Reshaping an antibody against a LysR family regulator

The target is a bacterial LysR family transcriptional regulator, possibly just one domain of it: GYKVLKNQQKLMYLESIELYSNITKAAAHLFISQPYLSKVIKQLENELEIKLIQSQGHQTFLTYAGQRYLFYLKEIDMIERQMAKELYLIR

The starting antibody Fv, numbered sequentially along each chain: VH: QVQLVQSGAEMKKPGSSVKVSCKASGGTSNFYRVDWVRQAPGQGLEWMGGILPLLGRIKYAEKFQGRLTITADRATNTAYMELSSLRFEDTAIYYCARRDLWRRSLTALHYWGQGTLVTVSS VL: DIVMTQSPLSLPVTPGEPASISCRSNQSFDEDEAKYGLNWYLQRPGQSPQVLIYFLSNRAPGVPDRFSGSGSGTDFTLKISRVEAEDVGVYYCMQDLHPPETFGPGTKVDIK

The two are predicted to dock like this:
Amino acid sequence: GYKVLKNQQKLMYLESIELYSNITKAAAHLFISQPYLSKVIKQLENELEIKLIQSQGHQTFLTYAGQRYLFYLKEIDMIERQMAKELYLIR
Amino acid sequence: QVQLVQSGAEMKKPGSSVKVSCKASGGTSNFYRVDWVRQAPGQGLEWMGGILPLLGRIKYAEKFQGRLTITADRATNTAYMELSSLRFEDTAIYYCARRDLWRRSLTALHYWGQGTLVTVSS
Amino acid sequence: DIVMTQSPLSLPVTPGEPASISCRSNQSFDEDEAKYGLNWYLQRPGQSPQVLIYFLSNRAPGVPDRFSGSGSGTDFTLKISRVEAEDVGVYYCMQDLHPPETFGPGTKVDIK
Repeated sequence: GYKVLKNQQKLMYLESIELYSNITKAAAHLFISQPYLSKVIKQLENELEIKLIQSQGHQTFLTYAGQRYLFYLKEIDMIERQMAKELYLIR
Repeated sequence: QVQLVQSGAEMKKPGSSVKVSCKASGGTSNFYRVDWVRQAPGQGLEWMGGILPLLGRIKYAEKFQGRLTITADRATNTAYMELSSLRFEDTAIYYCARRDLWRRSLTALHYWGQGTLVTVSS
Repeated sequence: DIVMTQSPLSLPVTPGEPASISCRSNQSFDEDEAKYGLNWYLQRPGQSPQVLIYFLSNRAPGVPDRFSGSGSGTDFTLKISRVEAEDVGVYYCMQDLHPPETFGPGTKVDIK
């Protein structure tokens, strides 16, 4: 069913597109269909009102906005991991 | 940095099942995929399937569909494979291998477990 | 399924000499796609496989620059510019572009 994507899922989808520059290969690597991955990205673009990916020939890559969004998703992930480590050490 | 440690060798009879574990240590990322690859004696490498624990996505090679179950426990950083209805030709070393989605240089099967020998004999 | 073949299946080598291993697929890879799904692995005696080359031609971390990969279409090559004694083992090409992932049969490299 429909679910709100968590930041880690968004990160994984966008990072895979960045790594492979090919949405079909990214989807195959993630064990999902290419139409599903495209749909998820389009829904995210609609929510943010900005394009995150673009195609040129057979290649798909992140737009500037997509690269920036991925950057912040990575920053959020890092901060959350630092918080978890610190709280563990306080125990 | 990531180390994969697999469970020990197994002696099994035809028709039984085997479950092999693969515990990861050293990694800090949830962005990984675990693949299972086997190698029969004197033979090459054969991909069996894989799992993306964060997404809950699993893929099996068609040859193993119906006999192979792959699972993962993110809390313990452990992946499992279970192969049922064992046959003599399932005698092999079973490897787990890990792909990290963190960097391009680690997206191949970069980390490998030590292998688990499963011998099927009557 | 994509079938990968290798030649030679056995390759005796002399240390210091170059070596070359061929890998062929039964289906052509698009030029833009081959660089995302062709890999090479080495399995030294008694050890687990290790990745040498990913994305057709990139050396994995820690892999010496004497190893190089290339190719297109159905034909791919791994070259070792100067073989060393530690290079003995079985070399596998592997495609992971078109599921299921498949390995070649391996090329056993051994000292003459």

Every structure and binding outcome here is predicted, and nothing has been measured.

Compare heavy-chain G50W/K59I with the starting design, our template: which is predicted to bind more tightly? The template, by far. In CDR-H2, G50 grazes target F31 and K59 packs against it. The variant cannot be reliably placed on the target, perhaps because tryptophan needs room that glycine leaves free.

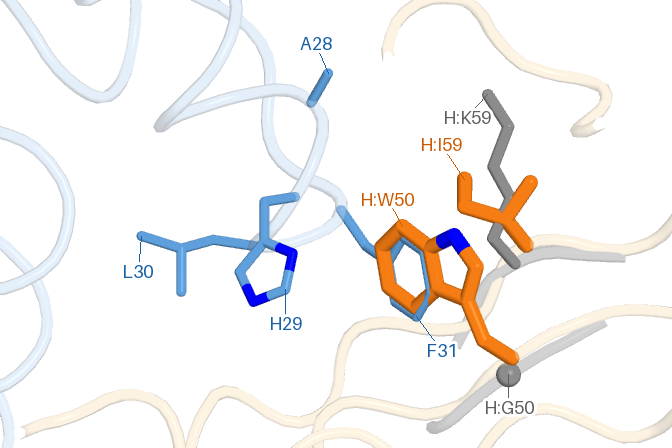
Heavy-chain G50W/K59I overlaid on the template's pose near target A28, H29, L30 and F31, with old side chains gray, new ones orange and target residues blue. Throughout, dashed lines are the polar contacts of just the one model drawn; the description keeps to bonds found in a majority of the models.

Suppose we swap in heavy-chain L54Y and light-chain F55L. Is that an upgrade? No, a predicted downgrade. L54 in CDR-H2 rests on target Q8 and M12, while tyrosine only brushes Q8. In CDR-L2, the smaller leucine loses F55's contact with target Y20. Heavy-chain L52 and L101 also let go of target M12, so thinner hydrophobic packing may be the cost.

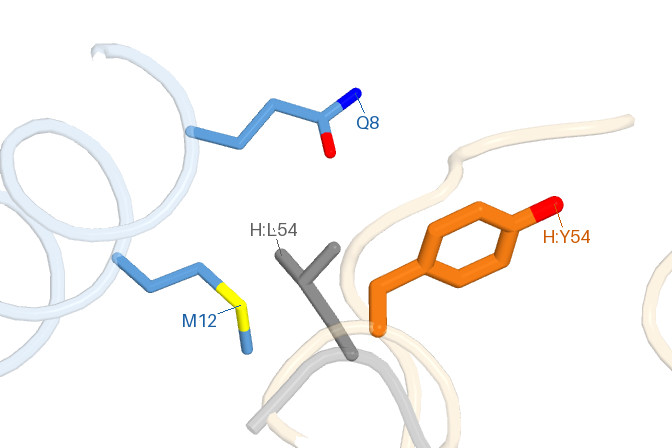
Heavy-chain L54Y beside target Q8 and M12.

If heavy-chain R33K with light-chain Y36A were built, would it beat the template? Probably not; it is predicted to fall far short. R33 in CDR-H1 hydrogen-bonds to the backbone of target H29 and leans on target F31. Y36 in CDR-L1 contacts target Y20, S21 and Q59. With both replaced, no dependable binding mode emerges.

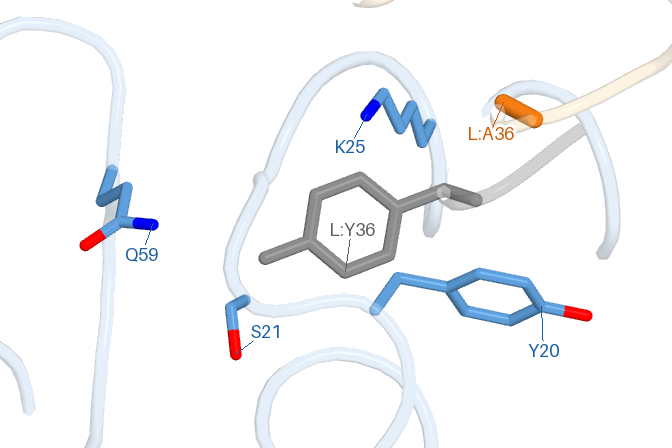
Light-chain Y36A with target Y20, S21, K25 and Q59.

Does heavy-chain D30 in place of asparagine (N30D), together with heavy-chain W102L and light-chain Y36S, enhance binding? Yes, in the prediction. In CDR-H1, D30 turns a glancing contact with target Q8 into a hydrogen bond, and in CDR-H3, L102 settles against target E15, which tryptophan only skimmed. S36 gives up the tyrosine's hydrogen bond and packing, so that ring appears dispensable, casting suspicion on R33K in the previous step. All three mutations enter the template.

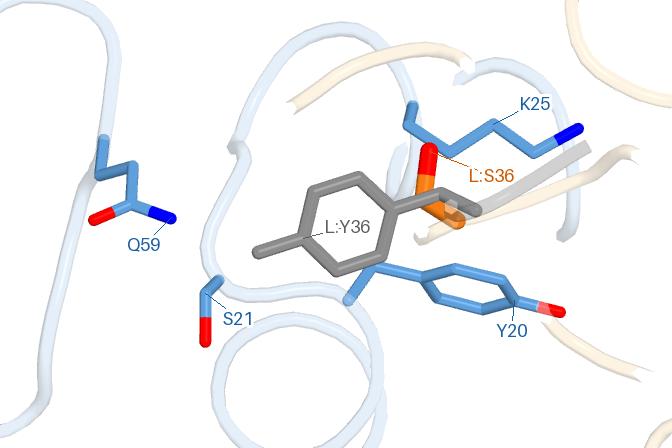
Light-chain Y36S with target Y20, S21, K25 and Q59.

What is the verdict on heavy-chain R57Q/I58T with light-chain H98R? Predicted to be neutral, so the template stays. In CDR-H2, Q57 keeps arginine's contact with target I32 but drops target F31, and position 58 still only grazes that ring. Neither residue at position 98 in CDR-L3 steadily reaches the target.

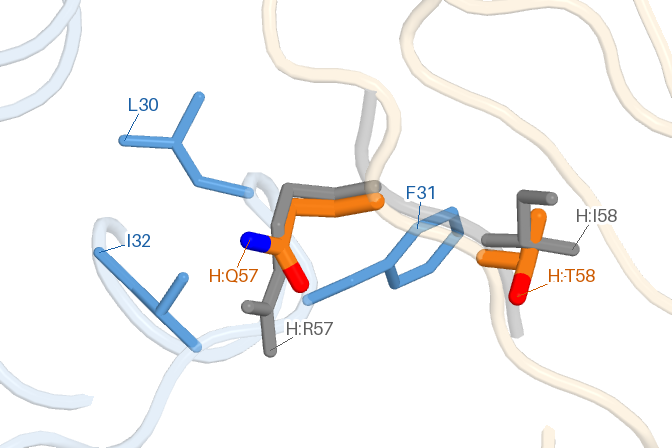
Heavy-chain R57Q/I58T near target L30, F31 and I32.

Is heavy-chain F31D/R104K a gain or a loss? Seemingly a large loss in predicted binding. The antibody's F31, in CDR-H1, packs against target Q8, L11, M12 and D77. Aspartate trades that for a salt bridge to target R81, while putting negative charge beside target D77. In CDR-H3, K104 still touches target L19 but loses arginine's hydrogen bond to its backbone.

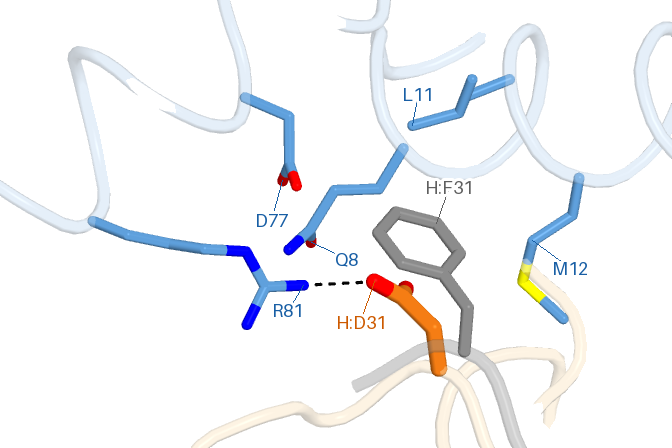
Heavy-chain F31D among target Q8, L11, M12, D77 and R81.

Which is expected to bind more tightly, heavy-chain I58W/R99N or the template? The variant, and it becomes the template. R99 in CDR-H3 simply lies against target H29, whereas asparagine's short amide hydrogen-bonds to it. W58 hardly touches target F31, just like isoleucine. The new bond is the likelier explanation, though the pair is never separated.

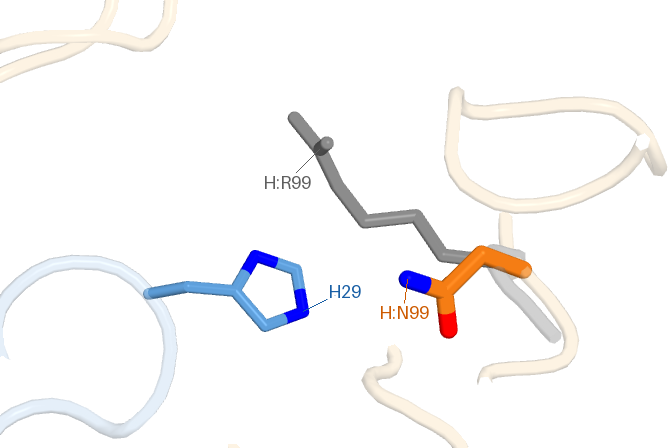
Heavy-chain R99N next to target H29.

Suppose we introduce heavy-chain R33K/G50K/R57K. Would binding improve? No, the prediction is a steep downgrade, with no trustworthy pose. The template's R33 holds target H29 and F31, G50 sits near that same F31, and R57 rests on target I32. Lysine keeps arginine's charge but lacks its flat, multi-donor tip, and at position 50 it may crowd the target.

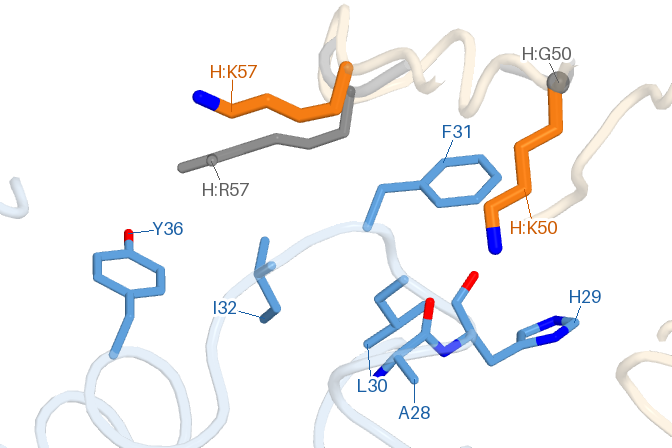
Heavy-chain G50K/R57K overlaid on the template's pose near target H29, L30, F31 and I32.

Would heavy-chain S29Y/L54I with light-chain S36L outdo the template? Probably not; it is predicted to trail badly. Y29 gives CDR-H1 a new contact with target R81, and L36 packs on target Y20, N22 and K25, where serine made little contact. I54 keeps target Q8 but loses M12, as tyrosine did. That loss may matter, but the contacts do not explain so large a drop.

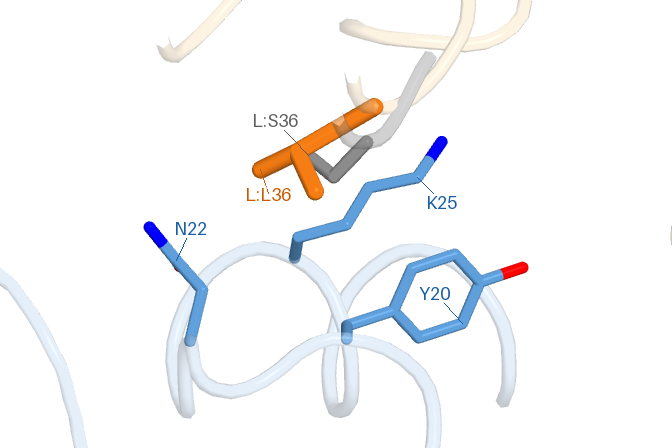
Light-chain S36L against target Y20, N22 and K25.

Does heavy-chain L102R with light-chain G37L/F55R strengthen binding? No, it sharply reduces predicted binding. R102 exchanges packing on target E15 for a salt bridge to target D77, close to the like charge of target R81. R55 swaps packing on target L19 and Y20 for a hydrogen bond to L19's backbone. In CDR-L1, position 37 shifts from brushing target K25 to brushing H29. Heavy-chain L101 also loses target M12 and H29, and the new polar contacts apparently cannot compensate.

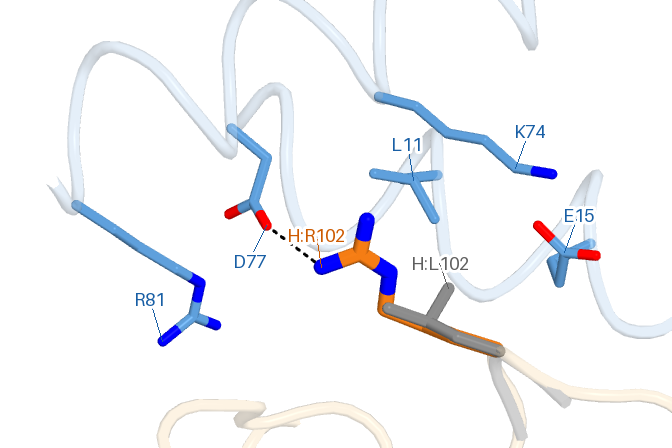
Heavy-chain L102R among target L11, E15, K74, D77 and R81.

And the verdict on heavy-chain F31S/L54F/R104G? Strongly detrimental, as modelled. S31 hydrogen-bonds to target Q8 and touches M12, but loses the ring's reach to target L11 and D77. G104 abandons target L19, and heavy-chain D30 loses its bond to target Q8. F54 spreads across target K6, Q8, Q9 and M12, yet that extra packing does not rescue the combination.

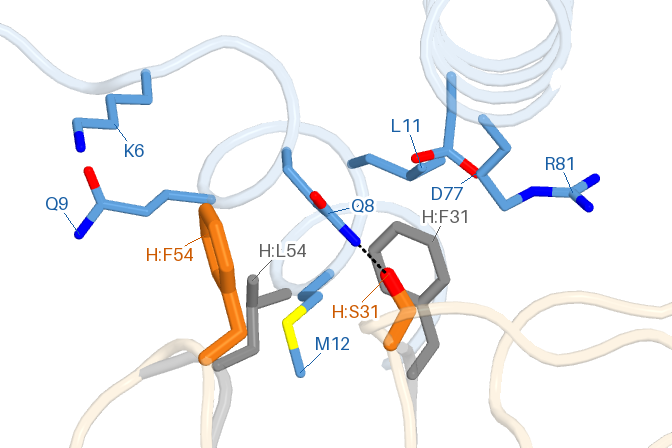
Heavy-chain F31S/L54F with target K6, Q8, Q9, L11, M12 and D77.

Should we expect a gain or a loss from heavy-chain D30N/N99L/L102E? A heavy predicted loss, with no reliable complex. The template's D30 and N99 hydrogen-bond to target Q8 and H29, and L102 packs on target E15. Leucine's side chain cannot replace N99's bond, and a glutamate at 102 could repel target E15.

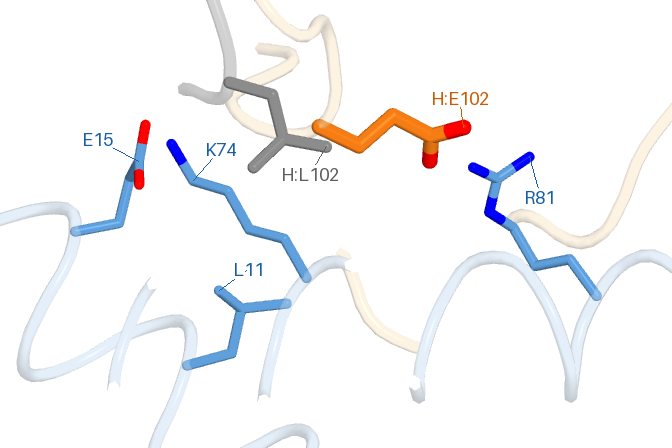
Heavy-chain L102E near target L11, E15, K74 and R81.

Set heavy-chain R57Q/L106P with light-chain G37S against the template: which binds better in the prediction? The variant, which takes over as template. P106 brings a previously unengaged CDR-H3 position into a backbone hydrogen bond with target Y20, and S37's hydroxyl allows a bond to target K25 where glycine barely reached. Heavy-chain R104 trades its bond to target L19 for a salt bridge with E15. Q57 keeps target I32 and was part of a neutral step, so the other two mutations probably contribute more.

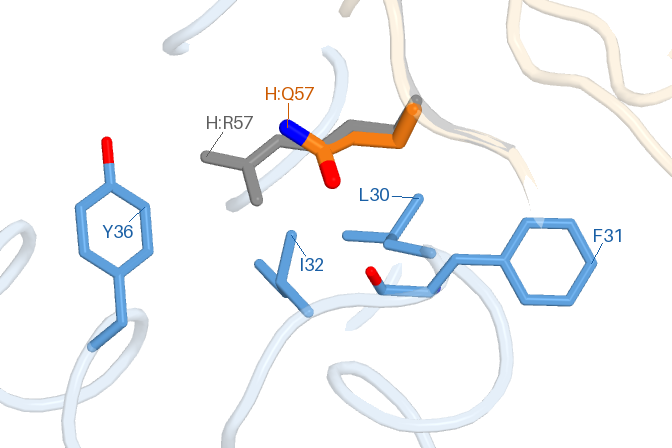
Heavy-chain R57Q near target L30, F31, I32 and Y36.

Would swapping in light-chain D32Y/L97Y be an upgrade? No, it is modelled as a downgrade. Y32 in CDR-L1 packs on target H58, which aspartate only skirts, while Y97 in CDR-L3 stays about as detached as leucine. The cost may lie elsewhere: heavy-chain N99 loses its hydrogen bond to target H29, and heavy-chain L54 loses target Q9.

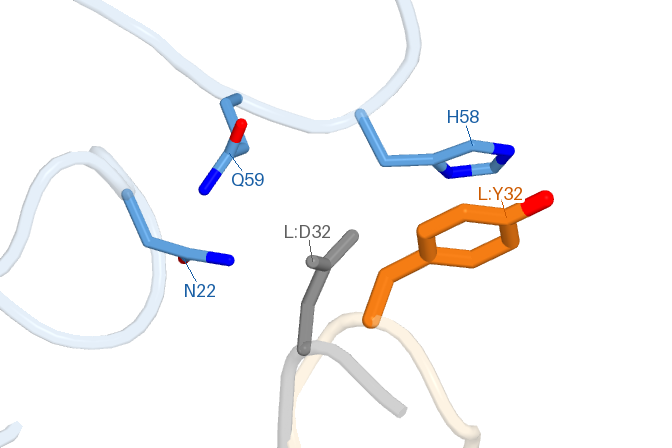
Light-chain D32Y beside target N22, H58 and Q59.

If we built heavy-chain R33V with light-chain D96V/P99I, would it beat the template? Probably not; it is predicted to be far weaker and has no credible pose. Besides R33's hold on target H29, this puts two CDR-L3 contacts at stake: D96's salt bridge with target K25 and P99's packing on target F31. Valine side chains can supply neither hydrogen bonds nor charge.

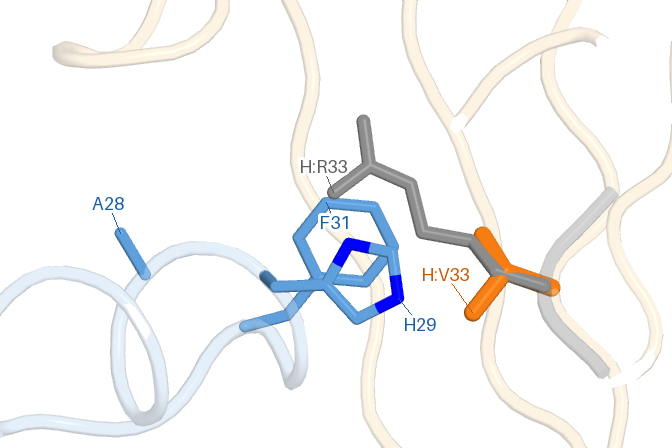
Heavy-chain R33V near target A28, H29 and F31.

Does heavy-chain F31N/P106L with light-chain D32S enhance binding? No, predicted binding falls a long way. N31 touches target M12 but gives up Q8, L11 and D77, and L106 loses proline's backbone bond to target Y20. S32 gains a hydrogen bond to target N22. As with the other polar replacements for heavy-chain F31, neighboring D30 releases target Q8, suggesting that the ring helps seat this loop.

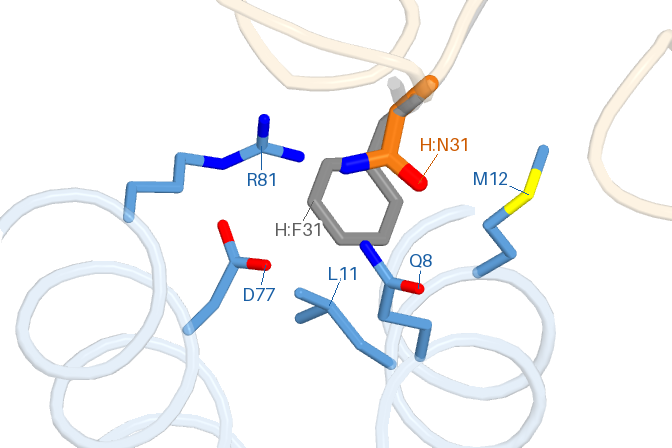
Heavy-chain F31N among target Q8, L11, M12, D77 and R81.

What is the verdict on heavy-chain L101P/S105Y with light-chain D32H? Very detrimental in the prediction. In CDR-H3, P101 loses leucine's packing on target M12, and Y105 lacks even serine's faint contact with target L19. H32 gains packing on target Q59, but heavy-chain D30, L54 and L102 each lose a contact. Proline may be distorting the loop as well as uncovering the methionine.

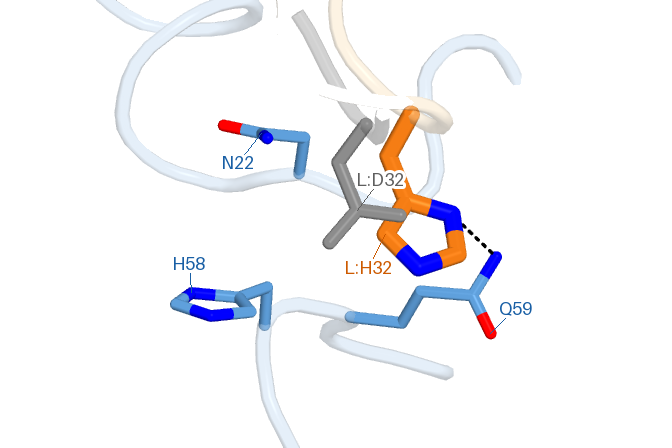
Light-chain D32H beside target N22, H58 and Q59.

The best design overall carries heavy-chain N30D/R57Q/I58W/R99N/W102L/L106P and light-chain Y36S/G37S. It is predicted to bind far better than the start, with a confidently modelled interface: VH: QVQLVQSGAEMKKPGSSVKVSCKASGGTSDFYRVDWVRQAPGQGLEWMGGILPLLGQWKYAEKFQGRLTITADRATNTAYMELSSLRFEDTAIYYCARNDLLRRSPTALHYWGQGTLVTVSS VL: DIVMTQSPLSLPVTPGEPASISCRSNQSFDEDEAKSSLNWYLQRPGQSPQVLIYFLSNRAPGVPDRFSGSGSGTDFTLKISRVEAEDVGVYYCMQDLHPPETFGPGTKVDIK

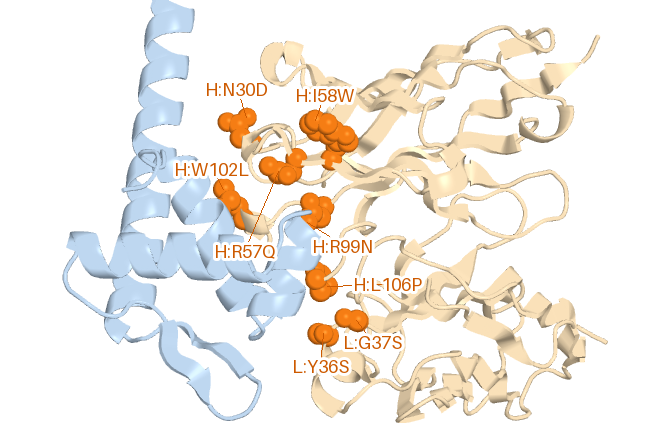
The final complex, with the target pale blue, the antibody pale orange and side chains that differ from the start as orange spheres.

So what does this target want? Mutations always come in groups, so each positional lesson is an inference. The predictions favor hydrophobic cover for the helix bearing target Q8, L11 and M12: phenylalanine at heavy-chain 31 and leucines at heavy-chain 52, 54, 55 and 101. Around target H29 and F31, they favor heavy-chain R33 and N99 for hydrogen bonds, glycine at heavy-chain 50 for room, and light-chain P99 for packing.

They also favor well-placed polar partners: heavy-chain D30 for target Q8 and R81, heavy-chain R104 for target E15, and light-chain D96 and S37 for target K25, with a small serine at light-chain 36. Target Y20 pairs with the ring of light-chain F55 and the backbone of heavy-chain P106.

The predictions argue against replacing heavy-chain R33, even with lysine, against polar residues at heavy-chain 31, and against bulk at heavy-chain 50. Heavy-chain 102 fares better as leucine than with either charge, perhaps because acidic and basic target residues lie close together there. New contacts around target H58 and Q59 appear to be a poor trade when the central ones slip.